# Fitting a minibinder to a hemerythrin-like protein

The surface this binder covers is mostly helical, with histidines and small hydrophobic patches set among arginines, and a stretch of N-terminal loop at one edge. It belongs to a hemerythrin-like domain-containing protein from Pseudomonadota. The 91-residue minibinder lies against it with its third and fourth helices.

Target sequence: MPRTGVLLSLSREHHTSLVIARAARNAAESNDAALYLTAVKRIEAHWHDMLASHFAQEEALLQLVEDTLDTEIVSRILAEHEELCMLACESCALDSAVRLRRFGDLLAAHVRYEERVLFPQIQSHPRIADETEEPY

Starting binder: QSASEALKEFLRELLEEGLDRKERRKAFKKFFKKYFKDELGSLFKDEIEFAVMALAEDDDEDVEDFMEIFKNTQGEEDPELFELLRRVFGW

Folding the sequences together gives this model.
């Protein structure tokens, strides 16, 4: 079933996140400090430019429909958002290679979970389906 | 002459050439350098950038992720484009 409305927008953003996740994993495996620096700046920029807003939109959707979702699904999404936020923030204290590997692995797994589990369960919900249609 | 038609023509030619993944990545990058200044960039930039990475990596999950999201977002709007991409990725 094709995505519509806000879920369509979020799914298109998932392609961008997967590019960044792959780049982070490749940089982590490179053993190259210049590539670490570039990739760290890229994940910090991705947080600022896209992910913070992306997660806020997803969390707002969860509030609309969480009474229809398994609590395990909601708990996992929120926990992954929190960990990705920590890994992407400039204050993260982890070694760059470790930070990049964990961020890349987690972001890719998170996107897959949303595309395969979360979005299919919520996209037909009346509050989700109606959100993108404007009355005239 | 539309960006979507130019991409489909490129994909048909790519399929006829029998290229390996490294050669396909180079061909994608060349195509997008040439055409990216125009309308294609705003419509497919993120999809194609990920497609280039997926072809460069020997990782079937990247291909699966690309194709699954493309199907969910654009696959019904242009079935021929979807089918050409499916064949290029071996999906």
């Amino acid at each position: 079933m094709p995505r519509t409305g806000v879920l369509l927008s979020l799914s298109r953003e998932h392609h961008t996140s997967l590019v960044i996740a792959r780049a982070a994993r490749n940089a982590a495996e490179s053993n190259d400090a210049a590539l670490y620096l570039t990739a760290v700046k890229r994940i910090e920029a991705h947080w600022h430019d896209m992910l913070a807003s992306h997660f806020a939109q997803e969390e707002a959707l969860l509030q609309l429909v969480e009474d229809t979702l398994d609590t395990e699904i909601v708990s996992r999404i929120l926990a992954e958002h929190e960990e990705l936020c920590m890994l992407a923030c400039e204050s993260c204290a982890l070694d760059s290679a470790v930070r990049l590997r964990r961020f890349g692995d987690l972001l890719a797994a998170h996107v897959r979970y949303e595309e395969r589990v979360l979005f299919p369960q919520i996209q037909s919900h009346p509050r989700i389906a109606d959100e993108t249609e404007e009355p005239y | 002459q539309s960006a979507s038609e130019a991409l489909k023509e490129f994909l048909r030619e790519l399929l006829e050439e029998g290229l390996d993944r490294k050669e396909r990545r180079k061909a994608f990058k060349k195509f997008f350098k040439k055409y990216f200044k125009d309308e294609l960039g705003s419509l497919f930039k993120d999809e194609i950038e990920f497609a280039v990475m997926a072809l460069a990596e020997d990782d079937d999950e990247d291909v699966e992720d690309f194709m699954e999201i493309f199907k969910n977002t654009q696959g019904e709007e242009d079935p021929e484009l979807f089918e050409l991409l499916r064949r290029v990725f071996g999906w």

All structures and outcomes here are computed, and none is measured in the lab. Each step applies script-chosen swaps to the best design so far, called the reference. Residues belong to the binder unless marked as the target's.

## Step 1: E61R, F66I and I69N

How does this triple swap fare against the starting design?

Prediction: It fares far worse.

In the reference, E61 pairs with target R112, F66 rests on target H15, and I69 nestles among target S11, H14, H15 and E115. The variant cannot be placed reliably. Charge repulsion and lost hydrophobic packing are both plausible causes.

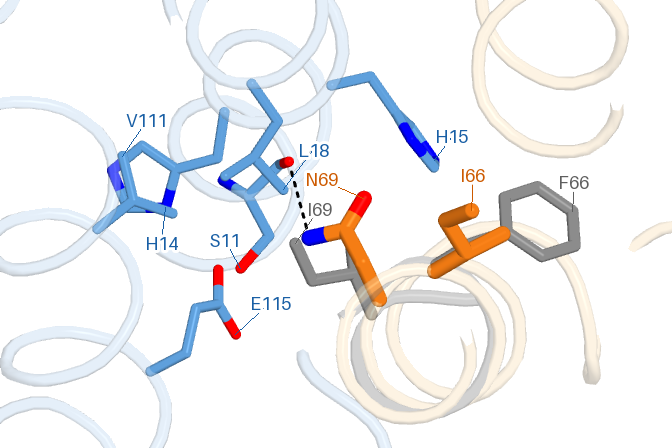
I69N and F66I near target S11, H14, H15 and E115, with old side chains gray, new ones orange and target residues blue. Each close-up shows one of several predicted models, with close polar atoms joined by dashes; the description keeps to bonds found in a majority of the models.

## Step 2: F50I and I69Y

Which binds more strongly, this variant or the reference?

Prediction: The reference, by a wide margin.

F50 covers target H15, L18 and V19, close to where I69 sits. The variant has no dependable pose. Tyrosine may be too bulky for position 69, though its effect cannot be separated from that of F50I.

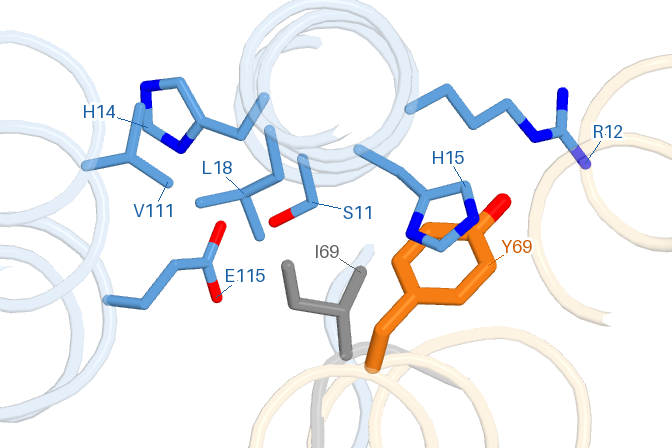
I69Y beside target S11, H14, H15 and E115.

## Step 3: D62K and N72D

Do these swaps damage binding?

Prediction: They do, and severely.

D62 forms salt bridges with target R22 and R25, while N72 hydrogen-bonds to target E115 and the backbone of target R3. The new arrangement is uncertain, but each swap would put like charges together, which may explain the loss.

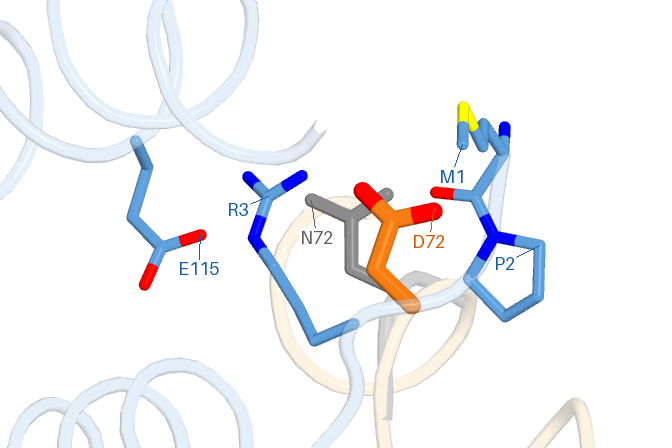
N72D beside target M1, P2, R3 and E115.

## Step 4: V63D

True or false: V63D strengthens binding?

Prediction: False; binding gets much weaker.

V63, on helix 4, has no lasting contact with the target, and the variant finds no convincing position there. Direct contacts cannot explain this; a charge here may disturb the binder's own packing.

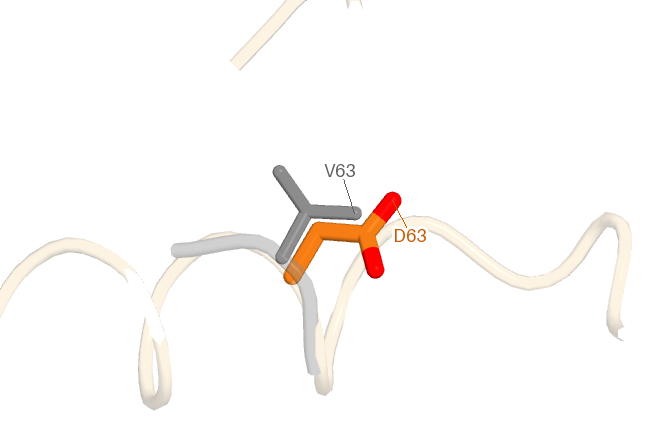
V63D, with no target residue near enough to show.

## Step 5: E49L, E61Y and D65Y

How does this combination compare with the reference?

Prediction: It does far worse.

E49 pairs with target R42, E61 with target R112, and D65 with target R112 and R116. None of the replacements can form a salt bridge, and no clear binding mode emerges. The acids probably matter as a group, though their individual shares are unknown.

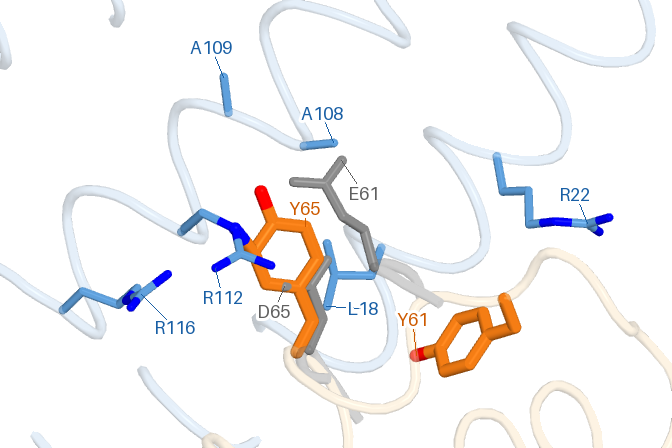
D65Y and E61Y near target L18, R22, R112 and R116.

## Step 6: E68Q, I69S and T73W

How does this variant rank against the reference?

Prediction: The reference binds far more strongly.

E68 pairs with target R116, and T73 lies against target L8, S11 and R12, a turn beyond I69. With no trustworthy pose for the variant, the cause is a guess: lost charge, a gap left by serine, or crowding by tryptophan.

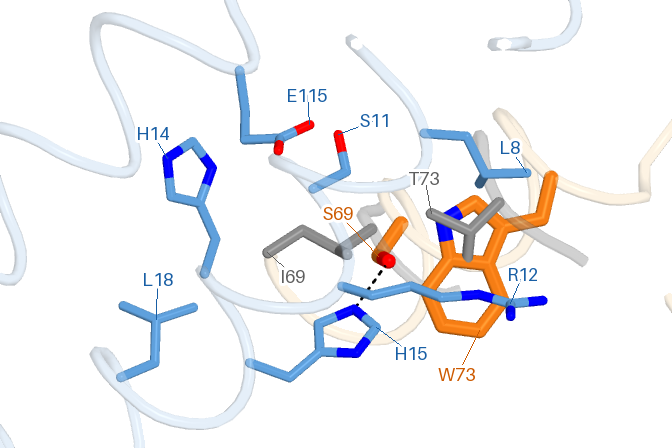
I69S and T73W near target L8, S11, R12, H14 and H15.

## Step 7: E64V

Does E64V harm binding?

Prediction: It doesn't; binding holds about steady.

Glutamate and valine alike only graze target R116, suggesting a peripheral position. D62 loses its salt bridge to target R25, and F66 its backbone hydrogen bond to target H15, at no evident cost. The starting design remains the reference.

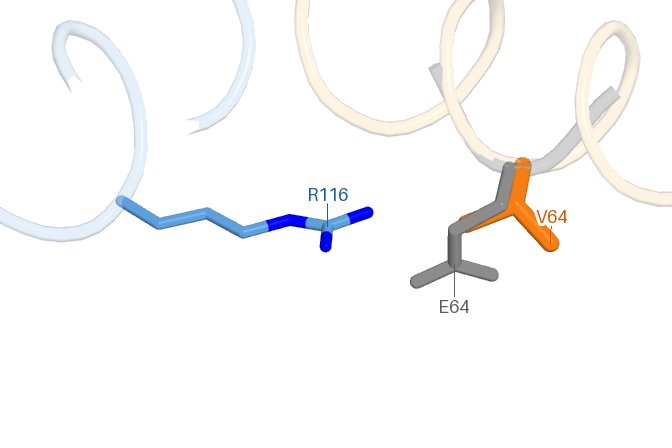
E64V beside target R116.

## Step 8: F50N and E57N

True or false: this pair strengthens binding?

Prediction: True, binding improves.

On helix 3, N50 gives up the phenylalanine's contact with target L18, but stays against target H15 and V19 and adds a hydrogen bond to that histidine. N57 touches target R22 and N26 just as E57 does. Elsewhere, L43 gains a backbone hydrogen bond with target R12. The new polar contacts may be responsible, though neither swap is tested alone. Both carry forward.

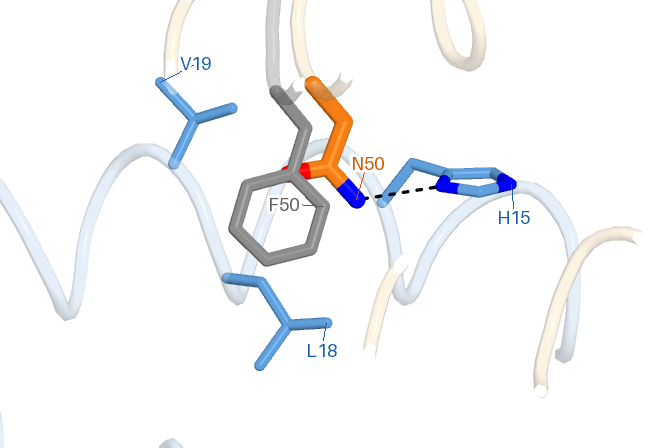
F50N beside target H15, L18 and V19.

## Step 9: D46M

How does D46M fare against the updated reference?

Prediction: It fares better.

D46, on helix 3, hydrogen-bonds to target T16; methionine instead lies against target R12. An arginine has a hydrocarbon stem beneath its charged tip, and a flexible nonpolar side chain may gain more there than the old hydrogen bond offers. M46 joins the reference.

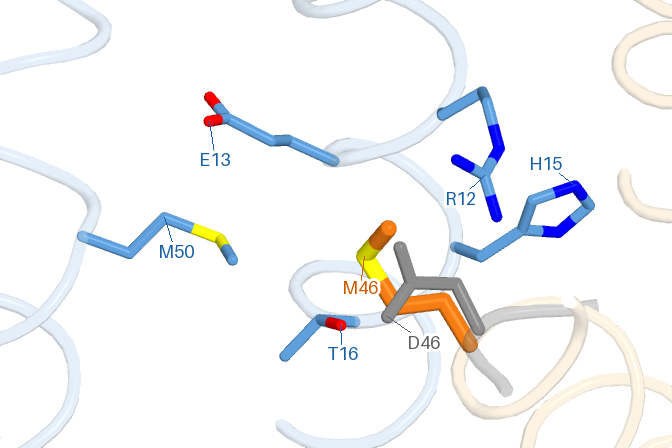
D46M near target R12, E13, H15 and T16.

## Step 10: L55Y and F66M

Which is the stronger binder, this variant or the reference?

Prediction: The reference, by far.

Neither side chain at 55 steadily touches the target. M66 keeps contact with target H15 and also reaches target L18, but L43 and M46 let go of target R12, and M53 leaves target V19. One or both swaps seem to unsettle helix 3.

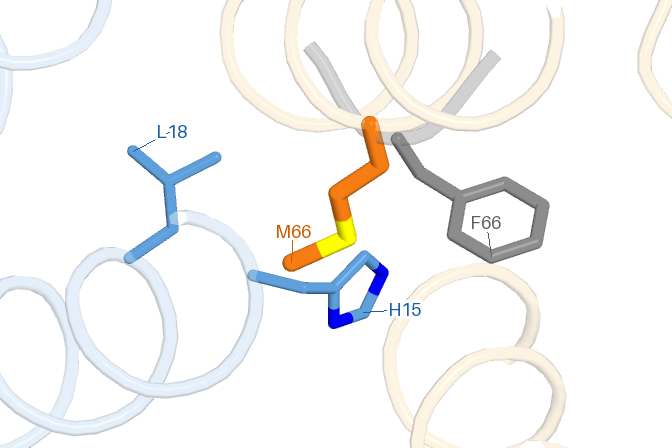
F66M beside target H15 and L18.

## Step 11: E47D and N57Y

Does binding suffer from this pair?

Prediction: It does, badly.

D47 preserves the salt bridge to target R12, and Y57 still leans on target R22. The losses lie nearby: L43 and M46 part from target R12, and N50 hydrogen-bonds to target T16 in place of target H15. The shorter acid or the larger ring may shift helix 3.

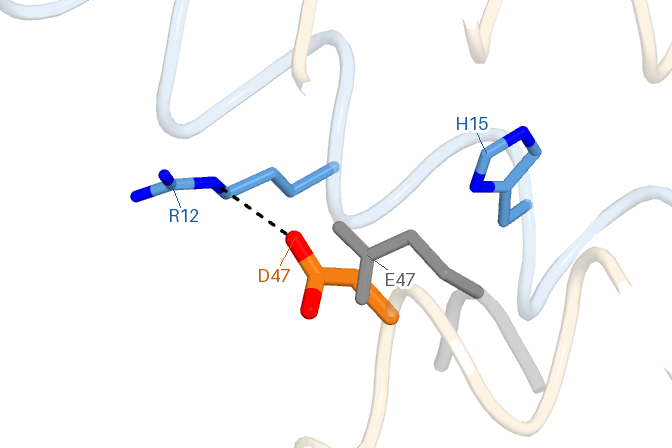
E47D beside target R12 and H15.

## Step 12: V63D, F66M and E76A

True or false: these swaps tighten binding?

Prediction: False; binding weakens sharply.

In the reference, F66 touches target H15 and E76 touches target P2. The variant's placement is too uncertain to read. V63D, damaging alone in step 4, is a reasonable suspect, but the others may contribute.

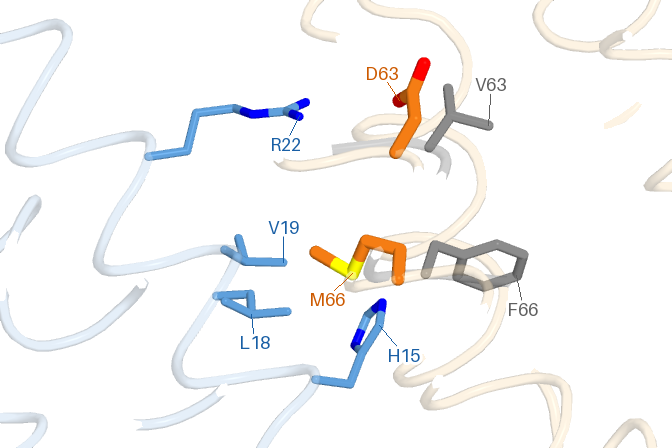
F66M and V63D with target H15, L18, V19 and R22.

## Step 13: A54V, I69V and E76A

How does this trio compare with the reference?

Prediction: It does better.

V69 loses the isoleucine's contact with target S11 but holds target H14, H15 and E115. A76 still meets target P2, and position 54 still lacks a steady partner. Q74 gains contact with target R12, while D65 loses its salt bridge to target R116. Unlike the earlier replacements at 69, valine is both compact and hydrophobic, which may be why it fits. No single swap can take the credit, and all three carry forward.

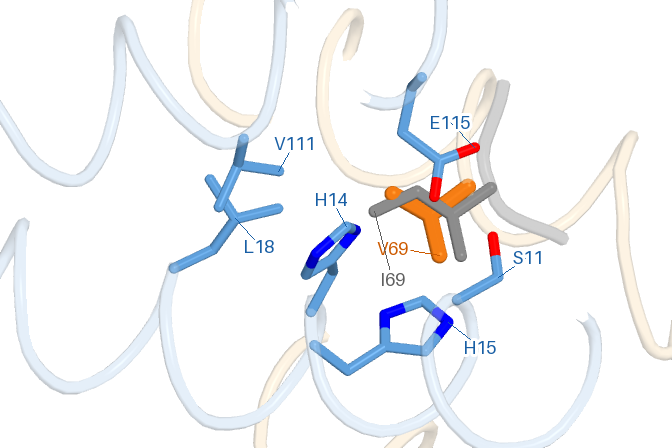
I69V among target S11, H14, H15 and E115.

## Step 14: F66M

Where does F66M alone rank against the reference?

Prediction: The reference binds much more strongly.

Methionine again adds target L18 to the contact with target H15. Yet L43 and M46 separate from target R12, and N50 loses its hydrogen bond to target H15. The rigid phenylalanine ring may brace these neighbouring contacts in a way a flexible chain cannot.

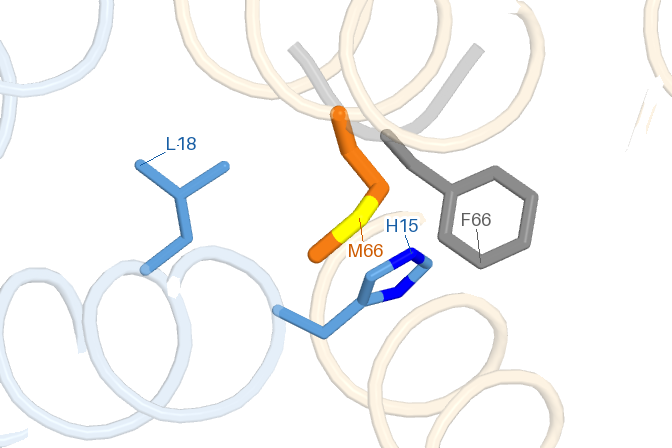
F66M next to target H15 and L18.

## Step 15: M46S

Does M46S damage binding?

Prediction: It does; binding suffers.

M46 now spans target R12 and E13, whereas serine only brushes the surface. Q74 also loses touch with target R12. Together with step 9, this suggests that a long nonpolar side chain suits the spot better than a short polar one.

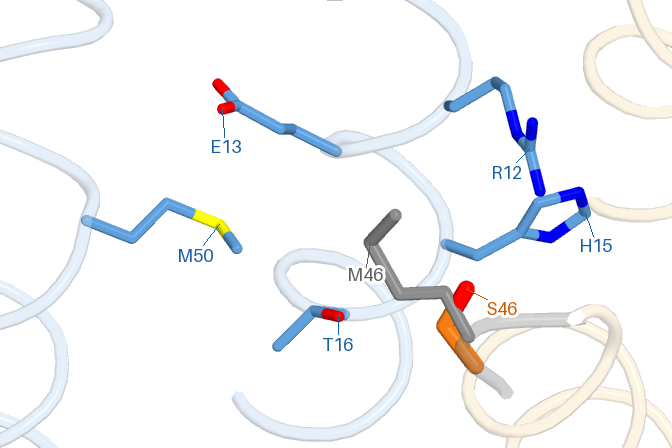
M46S near target R12, E13, H15 and T16.

## Step 16: I48D

True or false: I48D improves binding?

Prediction: False; binding falls steeply.

I48 has no steady target contact, and aspartate only skims target T16 and V19. The interface nevertheless rearranges: E77 replaces E47 in the salt bridge to target R12, and L43 and M46 lose that arginine. The isoleucine probably helps seat helix 3 within the binder.

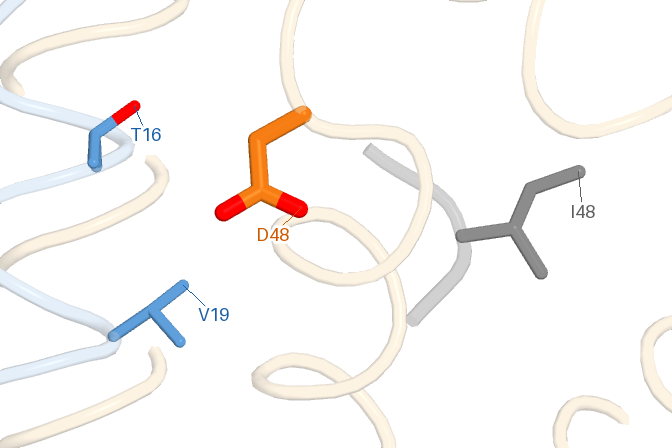
I48D near target T16 and V19, with the old binder overlaid on the new pose.

## Step 17: D65Y

How does D65Y fare on its own?

Prediction: It fares far worse.

Tyrosine keeps the packing against target L18 and R112 and adds target A108. However, the aspartate's salt bridge to target R112 disappears, as does the one from E61. Extra packing seems a poor substitute for charge pairing here.

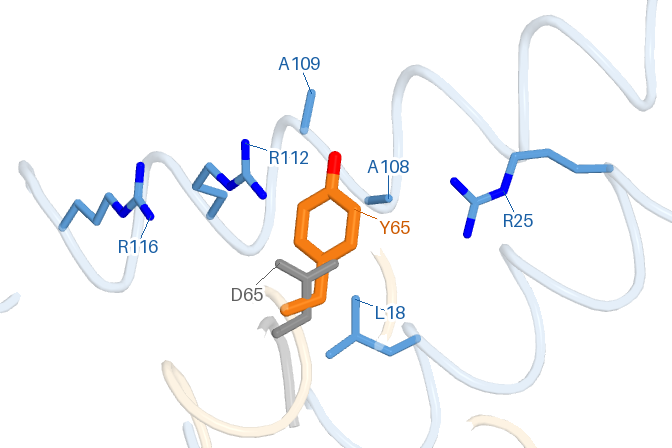
D65Y near target L18, A108, R112 and R116.

## Step 18: Q74N

Which binds more strongly, Q74N or the reference?

Prediction: Neither; they look equivalent.

Glutamine rests against target R12, which the shorter asparagine scarcely reaches. That contact appears to contribute little, and the reference keeps Q74.

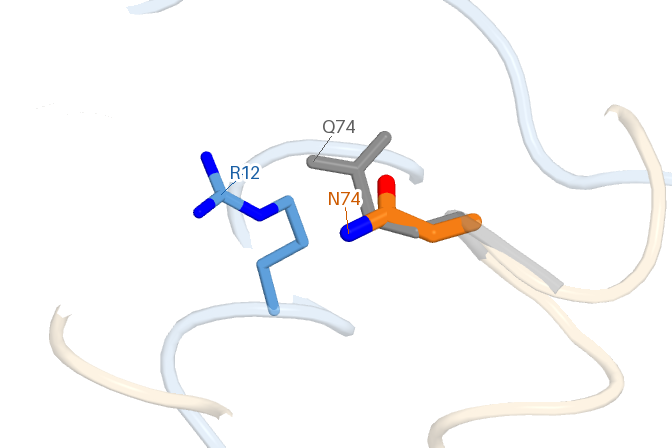
Q74N beside target R12.

## Step 19: N57D

Does N57D hurt binding?

Prediction: It does, by a large margin.

Aspartate gains a salt bridge with target R22 but drops the hydrogen bond to target N26. M53 comes off target R22, and L43 and M46 come off target R12. The starting glutamate is also acidic yet reaches target N26, so the trouble may be a short acid drawing the helix out of position.

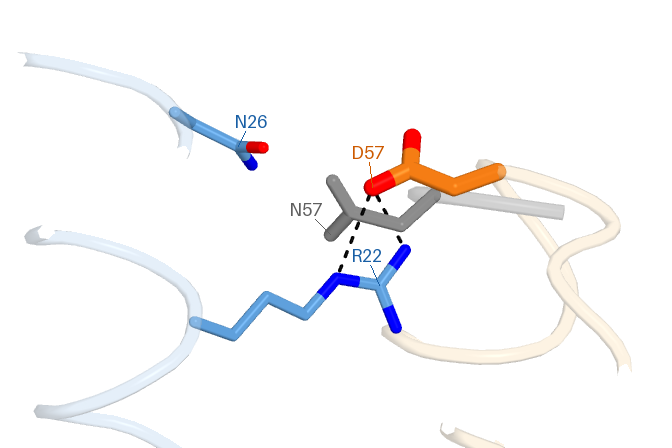
N57D beside target R22 and N26.

## What this target wants

The best design is the one from step 13, carrying D46M, F50N, A54V, E57N, I69V and E76A. It is predicted to bind far better than the start, with a confidently modelled interface.

Final binder: QSASEALKEFLRELLEEGLDRKERRKAFKKFFKKYFKDELGSLFKMEIENAVMVLANDDDEDVEDFMEVFKNTQGAEDPELFELLRRVFGW

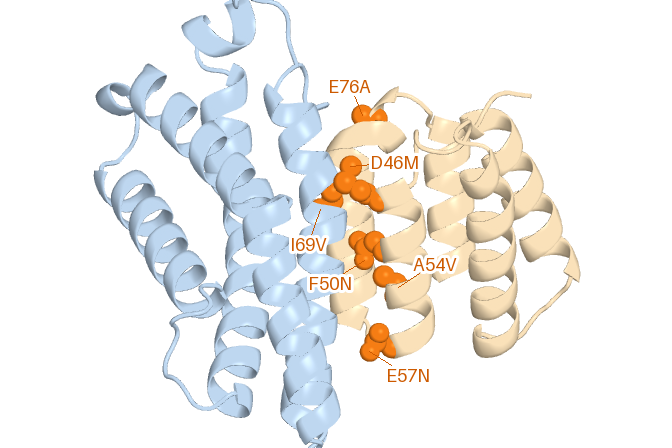
The final complex, with the target pale blue, the binder pale orange and side chains changed from the start as orange spheres.

On helix 3, the predictions favor a long nonpolar side chain at 46 against target R12, with E47 supplying the salt bridge. They also favor neutral amides at 50 and 57, introduced together, which hydrogen-bond to target H15 and N26. On helix 4, they favor phenylalanine at 66 against target H15 and an acid at 65 facing target R112. Combined swaps suggest, less directly, keeping an acid at 62 for target R22 and a compact hydrophobic residue at 69. Positions 64 and 74 tolerate the swaps tried.

The predictions argue against putting charge at 48 or 63, which probably support the binder's fold, and against aspartate at 57. They also warn against judging a swap by its own new contacts. Several variants gain packing or a salt bridge while L43 and M46 both lose their hold on target R12, and each of those is predicted to bind far worse.